# Side-chain replacements in an antibody Fv against a carrier domain-containing protein

The target was a carrier domain-containing protein from Mycobacteriaceae.

Target sequence: MNPIVLKFVRRRVPDAEVADFDKAIWDLDLDSLDIAEMVEVLEQEFSVNADLEKVDDCTSPAQIKDYFRALIGTE

Starting Fv, with heavy (HC) and light (LC) chains each numbered sequentially: VH: EVQLVESGGGLIQPGGSLRLSCAASGFTFRLYDMSWVRQAPGKGLEWVSVIDDLGNIGYADSVKGRFTISRDNSKNTLYLQMSSLRAEDTAVYYCARGLLNYIQYWGQGTMVTVSS VL: DIQMTQSPFTLSASVGDRVTITCRASQSISNKLNWYQQKPGKAPKLLIYAASTLHSGVPSRFSGSESGTDFTLTISSLQPEDFATYYCQQSYSLPTTFGQGTKVEIK

Folding the sequences together gives this model.
Amino acid sequence: MNPIVLKFVRRRVPDAEVADFDKAIWDLDLDSLDIAEMVEVLEQEFSVNADLEKVDDCTSPAQIKDYFRALIGTE
Amino acid sequence: EVQLVESGGGLIQPGGSLRLSCAASGFTFRLYDMSWVRQAPGKGLEWVSVIDDLGNIGYADSVKGRFTISRDNSKNTLYLQMSSLRAEDTAVYYCARGLLNYIQYWGQGTMVTVSS
Amino acid sequence: DIQMTQSPFTLSASVGDRVTITCRASQSISNKLNWYQQKPGKAPKLLIYAASTLHSGVPSRFSGSESGTDFTLTISSLQPEDFATYYCQQSYSLPTTFGQGTKVEIK
């Protein structure tokens, strides 16, 4: 999961690391298109379907990662 | 299902040019890193080039200045333009889909033979 | 460039044997080490990524481990379909580089 999330964060912060996943999405300069495309790749790689309202509740990459971890565990 | 189908290989003389193509299907092509990896007959794997989803490109030193990787996201197609071909470029060329430099899926390859 | 030194080059084994293949990186690569299997006339297949994570559909007899810059692929009980050539690859930095390969043959 970390390689996918890191790939999309690095679009805006080229030297980002996993430690940066606790930062706010807007502080990383990620926009709604970045998040939508990250979610699309995560859905494809793990064969899950994300709820966009729950994704919108996430304020950091770490929270998106935690949401998908829980989603994969229930699938 | 993920499919990668290479084409454009063949026999060419040293100094010649070829263009390889890779038709991709079964995934959102524009979001993935695409690579070429080659294997000379009876030899190991050698990374050739990568193009990421943002258009950033890397090349192996052995092909810099001679090979050009590109992608057409509207056609779900990866390309490798090869020029100034040498005998040591003889190999099976694999199209590969990856993320951050590791490769998840490989095509079946297309053979390029550079010989007088 | 990061060199990947793989050993042994050739390994003879019998069905049921425990097989161990090693790969050493010329510098630290974190856990960015991947293992591939290739059968004659076929494309490579991903077995393991991030040193120890099995790719989907890979049998549990395959495992990976790391210690510093030394990485190990283990097949706990060799099956007839496991006779193949195995490659390690570092995905830490460009140029990404492969080990020379280990051919696992029938003893």

All structures and binding outcomes here were computed predictions, not measurements.

## 1. HC G to L at position 98

This replacement was predicted to enhance affinity. Neither residue made steady contact with the target from this CDR-H3 position, so the effect was probably indirect, perhaps through leucine restricting the loop's flexibility. Elsewhere, HC R30 gained a salt bridge to target E40, HC L31 a backbone hydrogen bond to target K7, and HC L99 contact with target P3, while HC Q104 lost its hydrogen bond to target E45. The variant became the parent sequence.

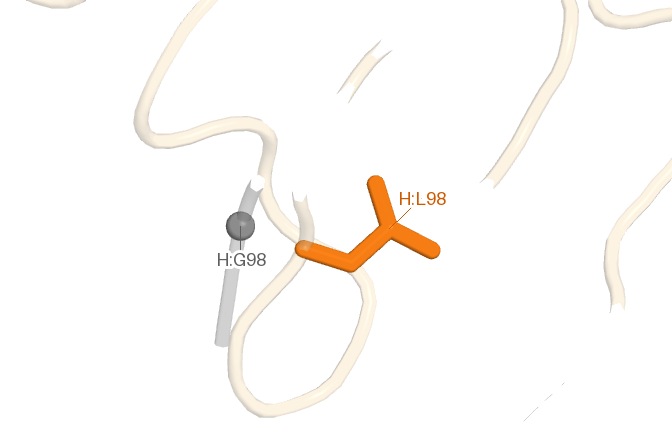
HC G to L at position 98, old residue in gray and new in orange, with no target residue (otherwise blue) close enough to draw. Only one of the repeated predictions is pictured each time, with dashes for its possible hydrogen bonds; only those that persist from model to model count as bonds in the text.

## 2. HC L to K at position 31 and Y to G at position 32

Following these CDR-H1 replacements, the Fv was predicted to bind far more weakly. HC L31 had rested against target E37, E40 and V41, while HC Y32 had touched target V41 and hydrogen-bonded to E45. The variant could not be placed reliably. Losing the cover over V41 may have outweighed any attraction between lysine and the acidic helix. Neither replacement was kept.

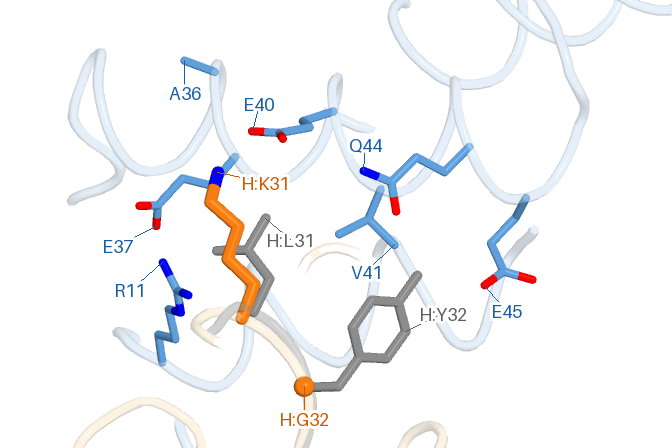
HC L to K at position 31 and Y to G at position 32, overlaid on the parent pose beside target E37, E40, V41 and E45.

## 3. HC T to N at position 28 and L to N at position 99

This variant showed reduced predicted binding. HC T28 had hydrogen-bonded to target E40 and Q44, and HC L99 had lain against target P3, I4 and K7. The Fv now sat differently, with HC N28 hydrogen-bonding to target D22 and HC N99 to target E17. Asparagine plausibly suited the nonpolar P3/I4 patch poorly, although either replacement could have caused the move. The parent sequence stayed.

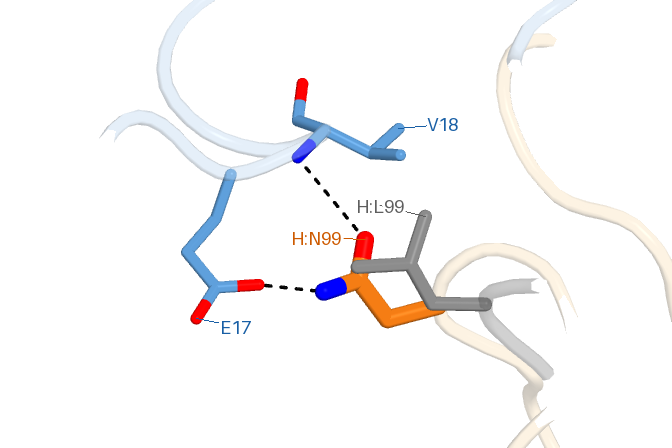
HC L to N at position 99 near target E17 and V18, with the parent Fv overlaid on the variant's pose.

## 4. HC D to S at position 33 and LC H to Q at position 55

In the prediction, this pair left the Fv binding much less tightly. HC D33 had formed a salt bridge with target K7, whereas LC H55 had no steady partner. No dependable pose emerged. The lost negative charge seemed the likelier cause, but it was not tested alone. Both replacements were dropped.

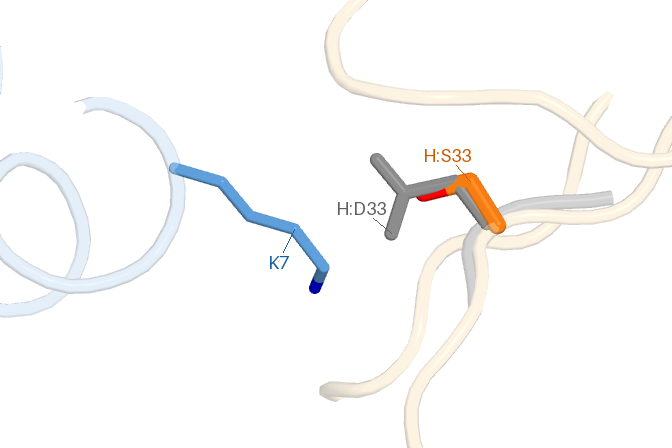
HC D to S at position 33, with target K7.

## 5. HC R to G at position 97

Placed in the parent sequence, this replacement shifted modelled binding very unfavorably. HC R97, at the base of CDR-H3, had formed a salt bridge with target E45, and without it the Fv found no convincing placement. In this background, the charge pair or arginine's support of the loop apparently mattered greatly. The parent sequence was retained.

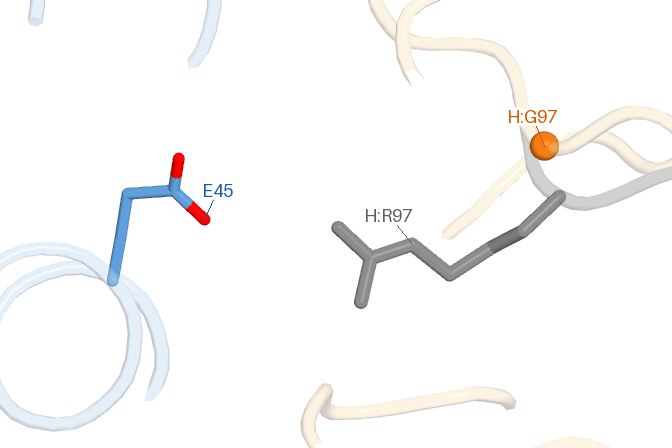
HC R to G at position 97, with target E45.

## 6. LC K to Y at position 32 and S to G at position 91

Per the model, this pair probably enhanced recognition of the target. LC K32 in CDR-L1 had put a positive charge near target R10, whereas LC Y32 hydrogen-bonded to target R10 and E17. Exchanging repulsion for hydrogen bonds was a plausible explanation, though LC position 91 could have contributed despite having no steady contact before or after. HC Y102 also gained contact with target P3 and HC Q104 regained its bond to target E45, while HC L99 left target K7. Both replacements were carried forward.

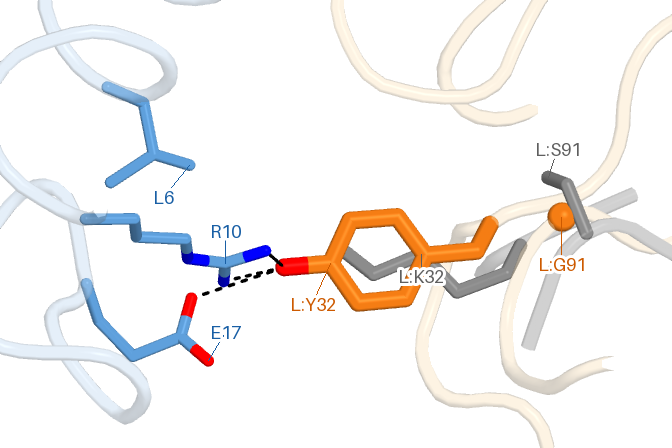
LC K to Y at position 32 and S to G at position 91, with target L6, R10 and E17.

## 7. HC L to Y at position 100

This was computed to be an affinity-reducing change. Tyrosine kept leucine's contacts with target P3, L6 and K7, and added packing and a hydrogen bond with R10. Next door, HC L99 shifted from target P3 to E45. The contacts did not clearly explain the decline, although the larger ring may have crowded the loop. Leucine was kept.

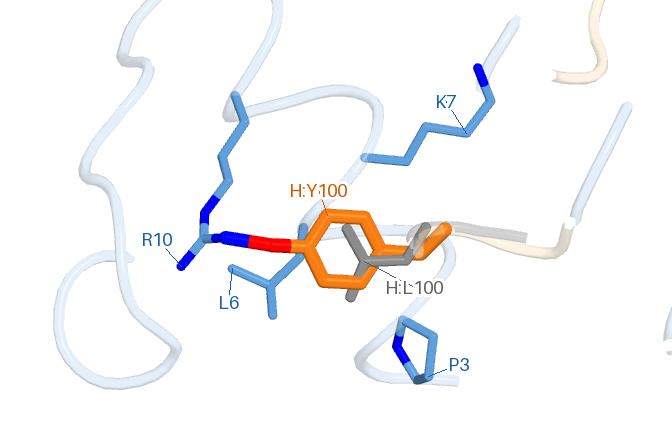
HC L to Y at position 100, with target P3, L6, K7 and R10.

## 8. HC R to G at position 97 and L to I at position 99

After these replacements, the Fv was expected to bind more strongly. The salt bridge to target E45 disappeared, but HC I99 and HC Y32 now packed against that glutamate, and I99 still covered target P3 and I4. Target Q44 traded its hydrogen bonds with HC T28 for a backbone hydrogen bond with HC G26 and contact with HC F27. HC L31 lost its backbone bond to target K7.

HC G97 alone had been very damaging in variant 5. Repacking around target E45 may have compensated here, but the LC had also changed since then, so isoleucine could not take sole credit. This became the parent sequence.

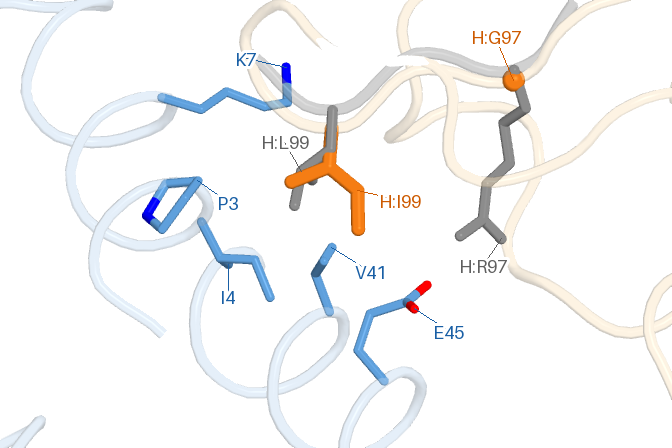
HC R to G at position 97 and L to I at position 99, with target P3, I4, K7, V41 and E45.

## 9. LC Y to F at position 92

The variant showed essentially unchanged binding in the model. Neither ring engaged the target steadily from this CDR-L3 position, consistent with a dispensable hydroxyl. The parent sequence kept tyrosine.

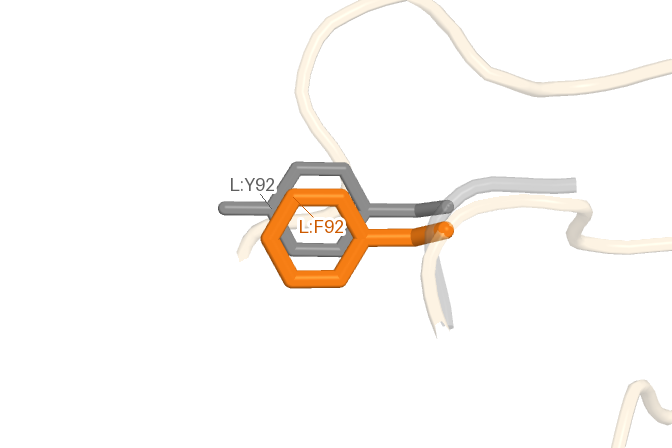
LC Y to F at position 92, with no target residue near enough to show.

## 10. HC D to Y at position 53 and I to K at position 99

This pair was predicted to leave the Fv binding far less tightly. HC D53 in CDR-H2 had formed salt bridges with target K7 and R11, and HC I99 had covered target P3, I4 and E45. There was no trustworthy pose to inspect. Removing an acid beside basic residues and putting a charge on a largely nonpolar patch could both have hurt. The pair was discarded.

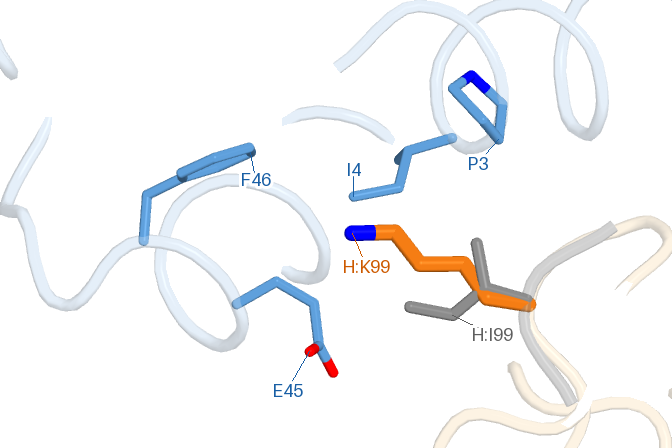
HC I to K at position 99, overlaid on the parent pose with target P3, I4, E45 and F46.

## 11. HC R to H at position 30 and Q to N at position 104

Introduced into the parent sequence, these replacements shifted predicted binding unfavorably. HC R30 had formed salt bridges with target E37 and E40, but the shorter, mostly neutral histidine only grazed E37. HC N104 preserved the hydrogen bond to target E45, making position 30 the likelier source of the loss. Neither was adopted.

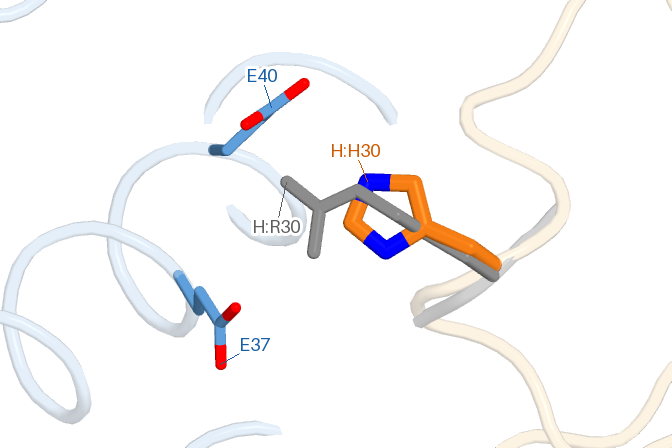
HC R to H at position 30, with target E37 and E40.

## 12. HC Y to L at position 105

According to the model, this replacement severely impaired recognition. HC Y105, at the end of CDR-H3, had both hydrogen-bonded to and leaned on target E45, and leucine did neither. HC I99 also slipped from target E45 to K7, and target Q44 returned from HC G26 and F27 to HC T28. The tyrosine's reach and hydroxyl thus appeared to hold this end of the interface together. It was retained.

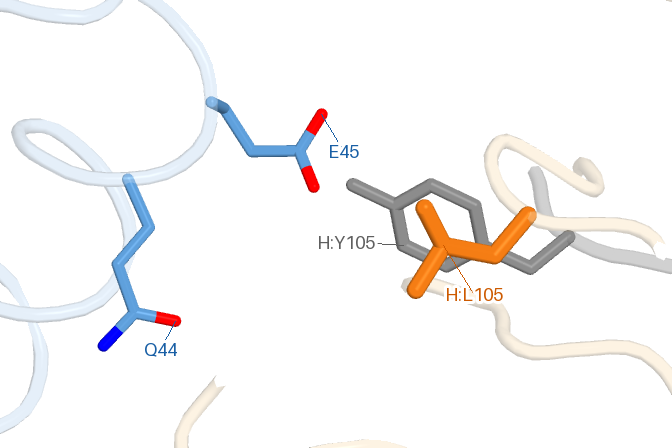
HC Y to L at position 105, with target Q44 and E45.

## 13. HC L to Y at position 31 and L to Q at position 100

For the modelled complex, this was a strongly affinity-reducing change. HC L31 had fitted against target E37, E40 and V41, and HC L100 against target P3, L6 and K7. The variant's placement was uncertain. Tyrosine may have been too bulky, glutamine too polar, or both. The parent sequence stood.

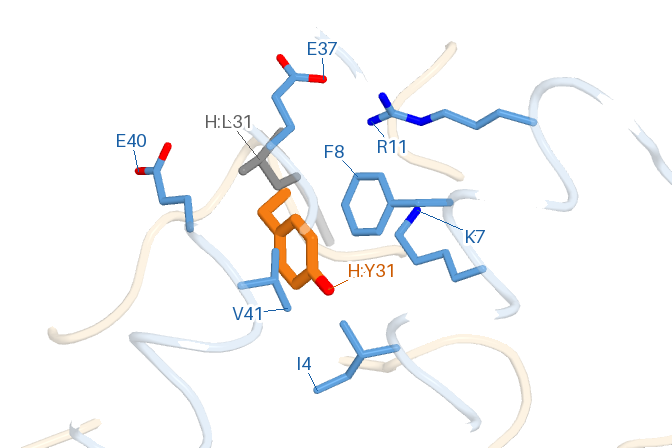
HC L to Y at position 31, overlaid on the parent pose among target K7, F8, R11, E37, E40 and V41.

## 14. HC D to S at position 53 and Y to G at position 102

With these replacements, the Fv was computed to bind more weakly. HC S53 merely brushed target K7, without aspartate's salt bridges to K7 and R11, and HC G102 lacked the ring that had covered target P3. HC I99 moved off target P3 onto K7 and V41, HC L100 reached target I4, and HC R30 and L31 lost target E40. The added packing apparently did not offset the losses, and the variant was set aside.

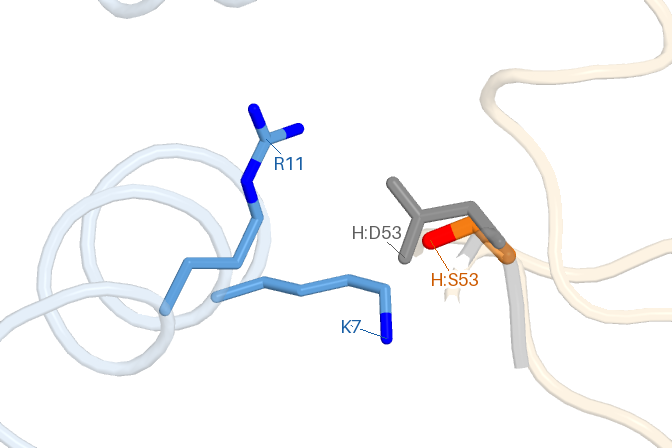
HC D to S at position 53, with target K7 and R11.

## 15. HC T to K at position 28 and L to R at position 31

This variant showed greatly reduced predicted binding. HC T28 had touched and hydrogen-bonded to target E40, beside HC L31 on target E37, E40 and V41. No reliable complex was obtained. Although the helix was acidic, long basic side chains may have spoiled the close fit or been repelled by nearby target R11. Neither was kept.

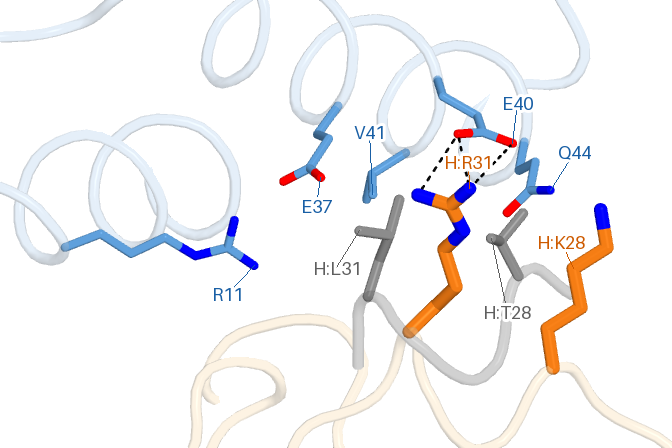
HC T to K at position 28 and L to R at position 31, with target R11, E37, E40, V41 and Q44.

## 16. HC G to R at position 26 and I to M at position 99

As modelled, this pair left the Fv binding much less tightly. HC R26 scarcely reached target Q44, where glycine had made a backbone hydrogen bond. HC M99 kept target I4 and gained K7, but gave up P3 and E45. HC T28 switched its hydrogen bonding from target E40 to Q44, and HC L31 and Y32 lost packing with target E40 and E45, respectively. Glycine's backbone freedom, isoleucine's branched shape or both may have mattered. The parent sequence was unchanged.

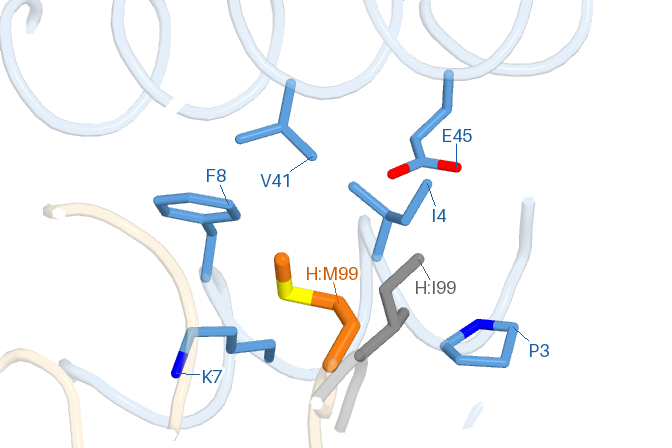
HC I to M at position 99, with target P3, I4, K7, F8, V41 and E45.

## What the predictions favored

Variant 8 was the best overall, combining HC G97, L98 and I99 with LC Y32 and G91. Its predicted binding was far better than that of the starting Fv, with moderate confidence in the modelled interface.

Final sequence: VH: EVQLVESGGGLIQPGGSLRLSCAASGFTFRLYDMSWVRQAPGKGLEWVSVIDDLGNIGYADSVKGRFTISRDNSKNTLYLQMSSLRAEDTAVYYCAGLILNYIQYWGQGTMVTVSS VL: DIQMTQSPFTLSASVGDRVTITCRASQSISNYLNWYQQKPGKAPKLLIYAASTLHSGVPSRFSGSESGTDFTLTISSLQPEDFATYYCQQGYSLPTTFGQGTKVEIK

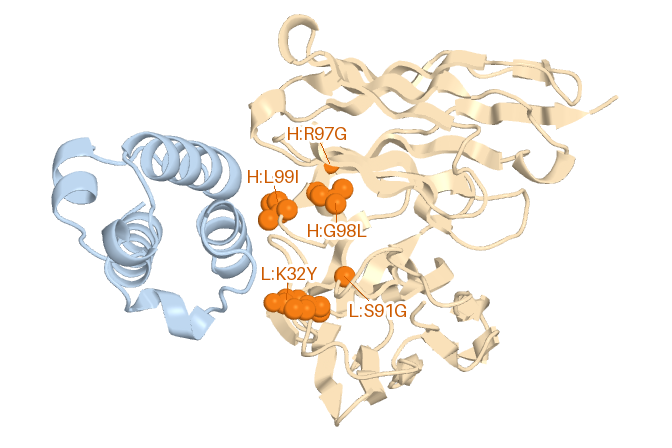
The whole final complex, with the target pale blue, the Fv pale orange and side chains differing from the start as orange spheres.

The predictions favored matched charges: acidic HC D33 and D53 facing target K7, with D53 also reaching R11, and basic HC R30 facing target E37 and E40. Neutral hydrogen-bonding side chains suited other sites, with LC Y32 at target R10 and E17, HC T28 at target E40, and HC Y32, Q104 and Y105 around target E45. Of these, only HC Y105 was tested alone.

For packing, the preferred design used medium-sized aliphatic residues, with HC L31 at target V41 and HC I99 and L100 across target P3, I4, L6 and K7. HC Y102 and LC Y49 added aromatic cover on target P3, while HC G26 and F27 met target Q44.

The changes to avoid, mostly inferred from paired replacements, were charged or bulky residues at HC 31, polar residues at HC 99 or 100, a positive charge beside target R10, and removal of a salt bridge or a partner of target E45 without compensating contacts.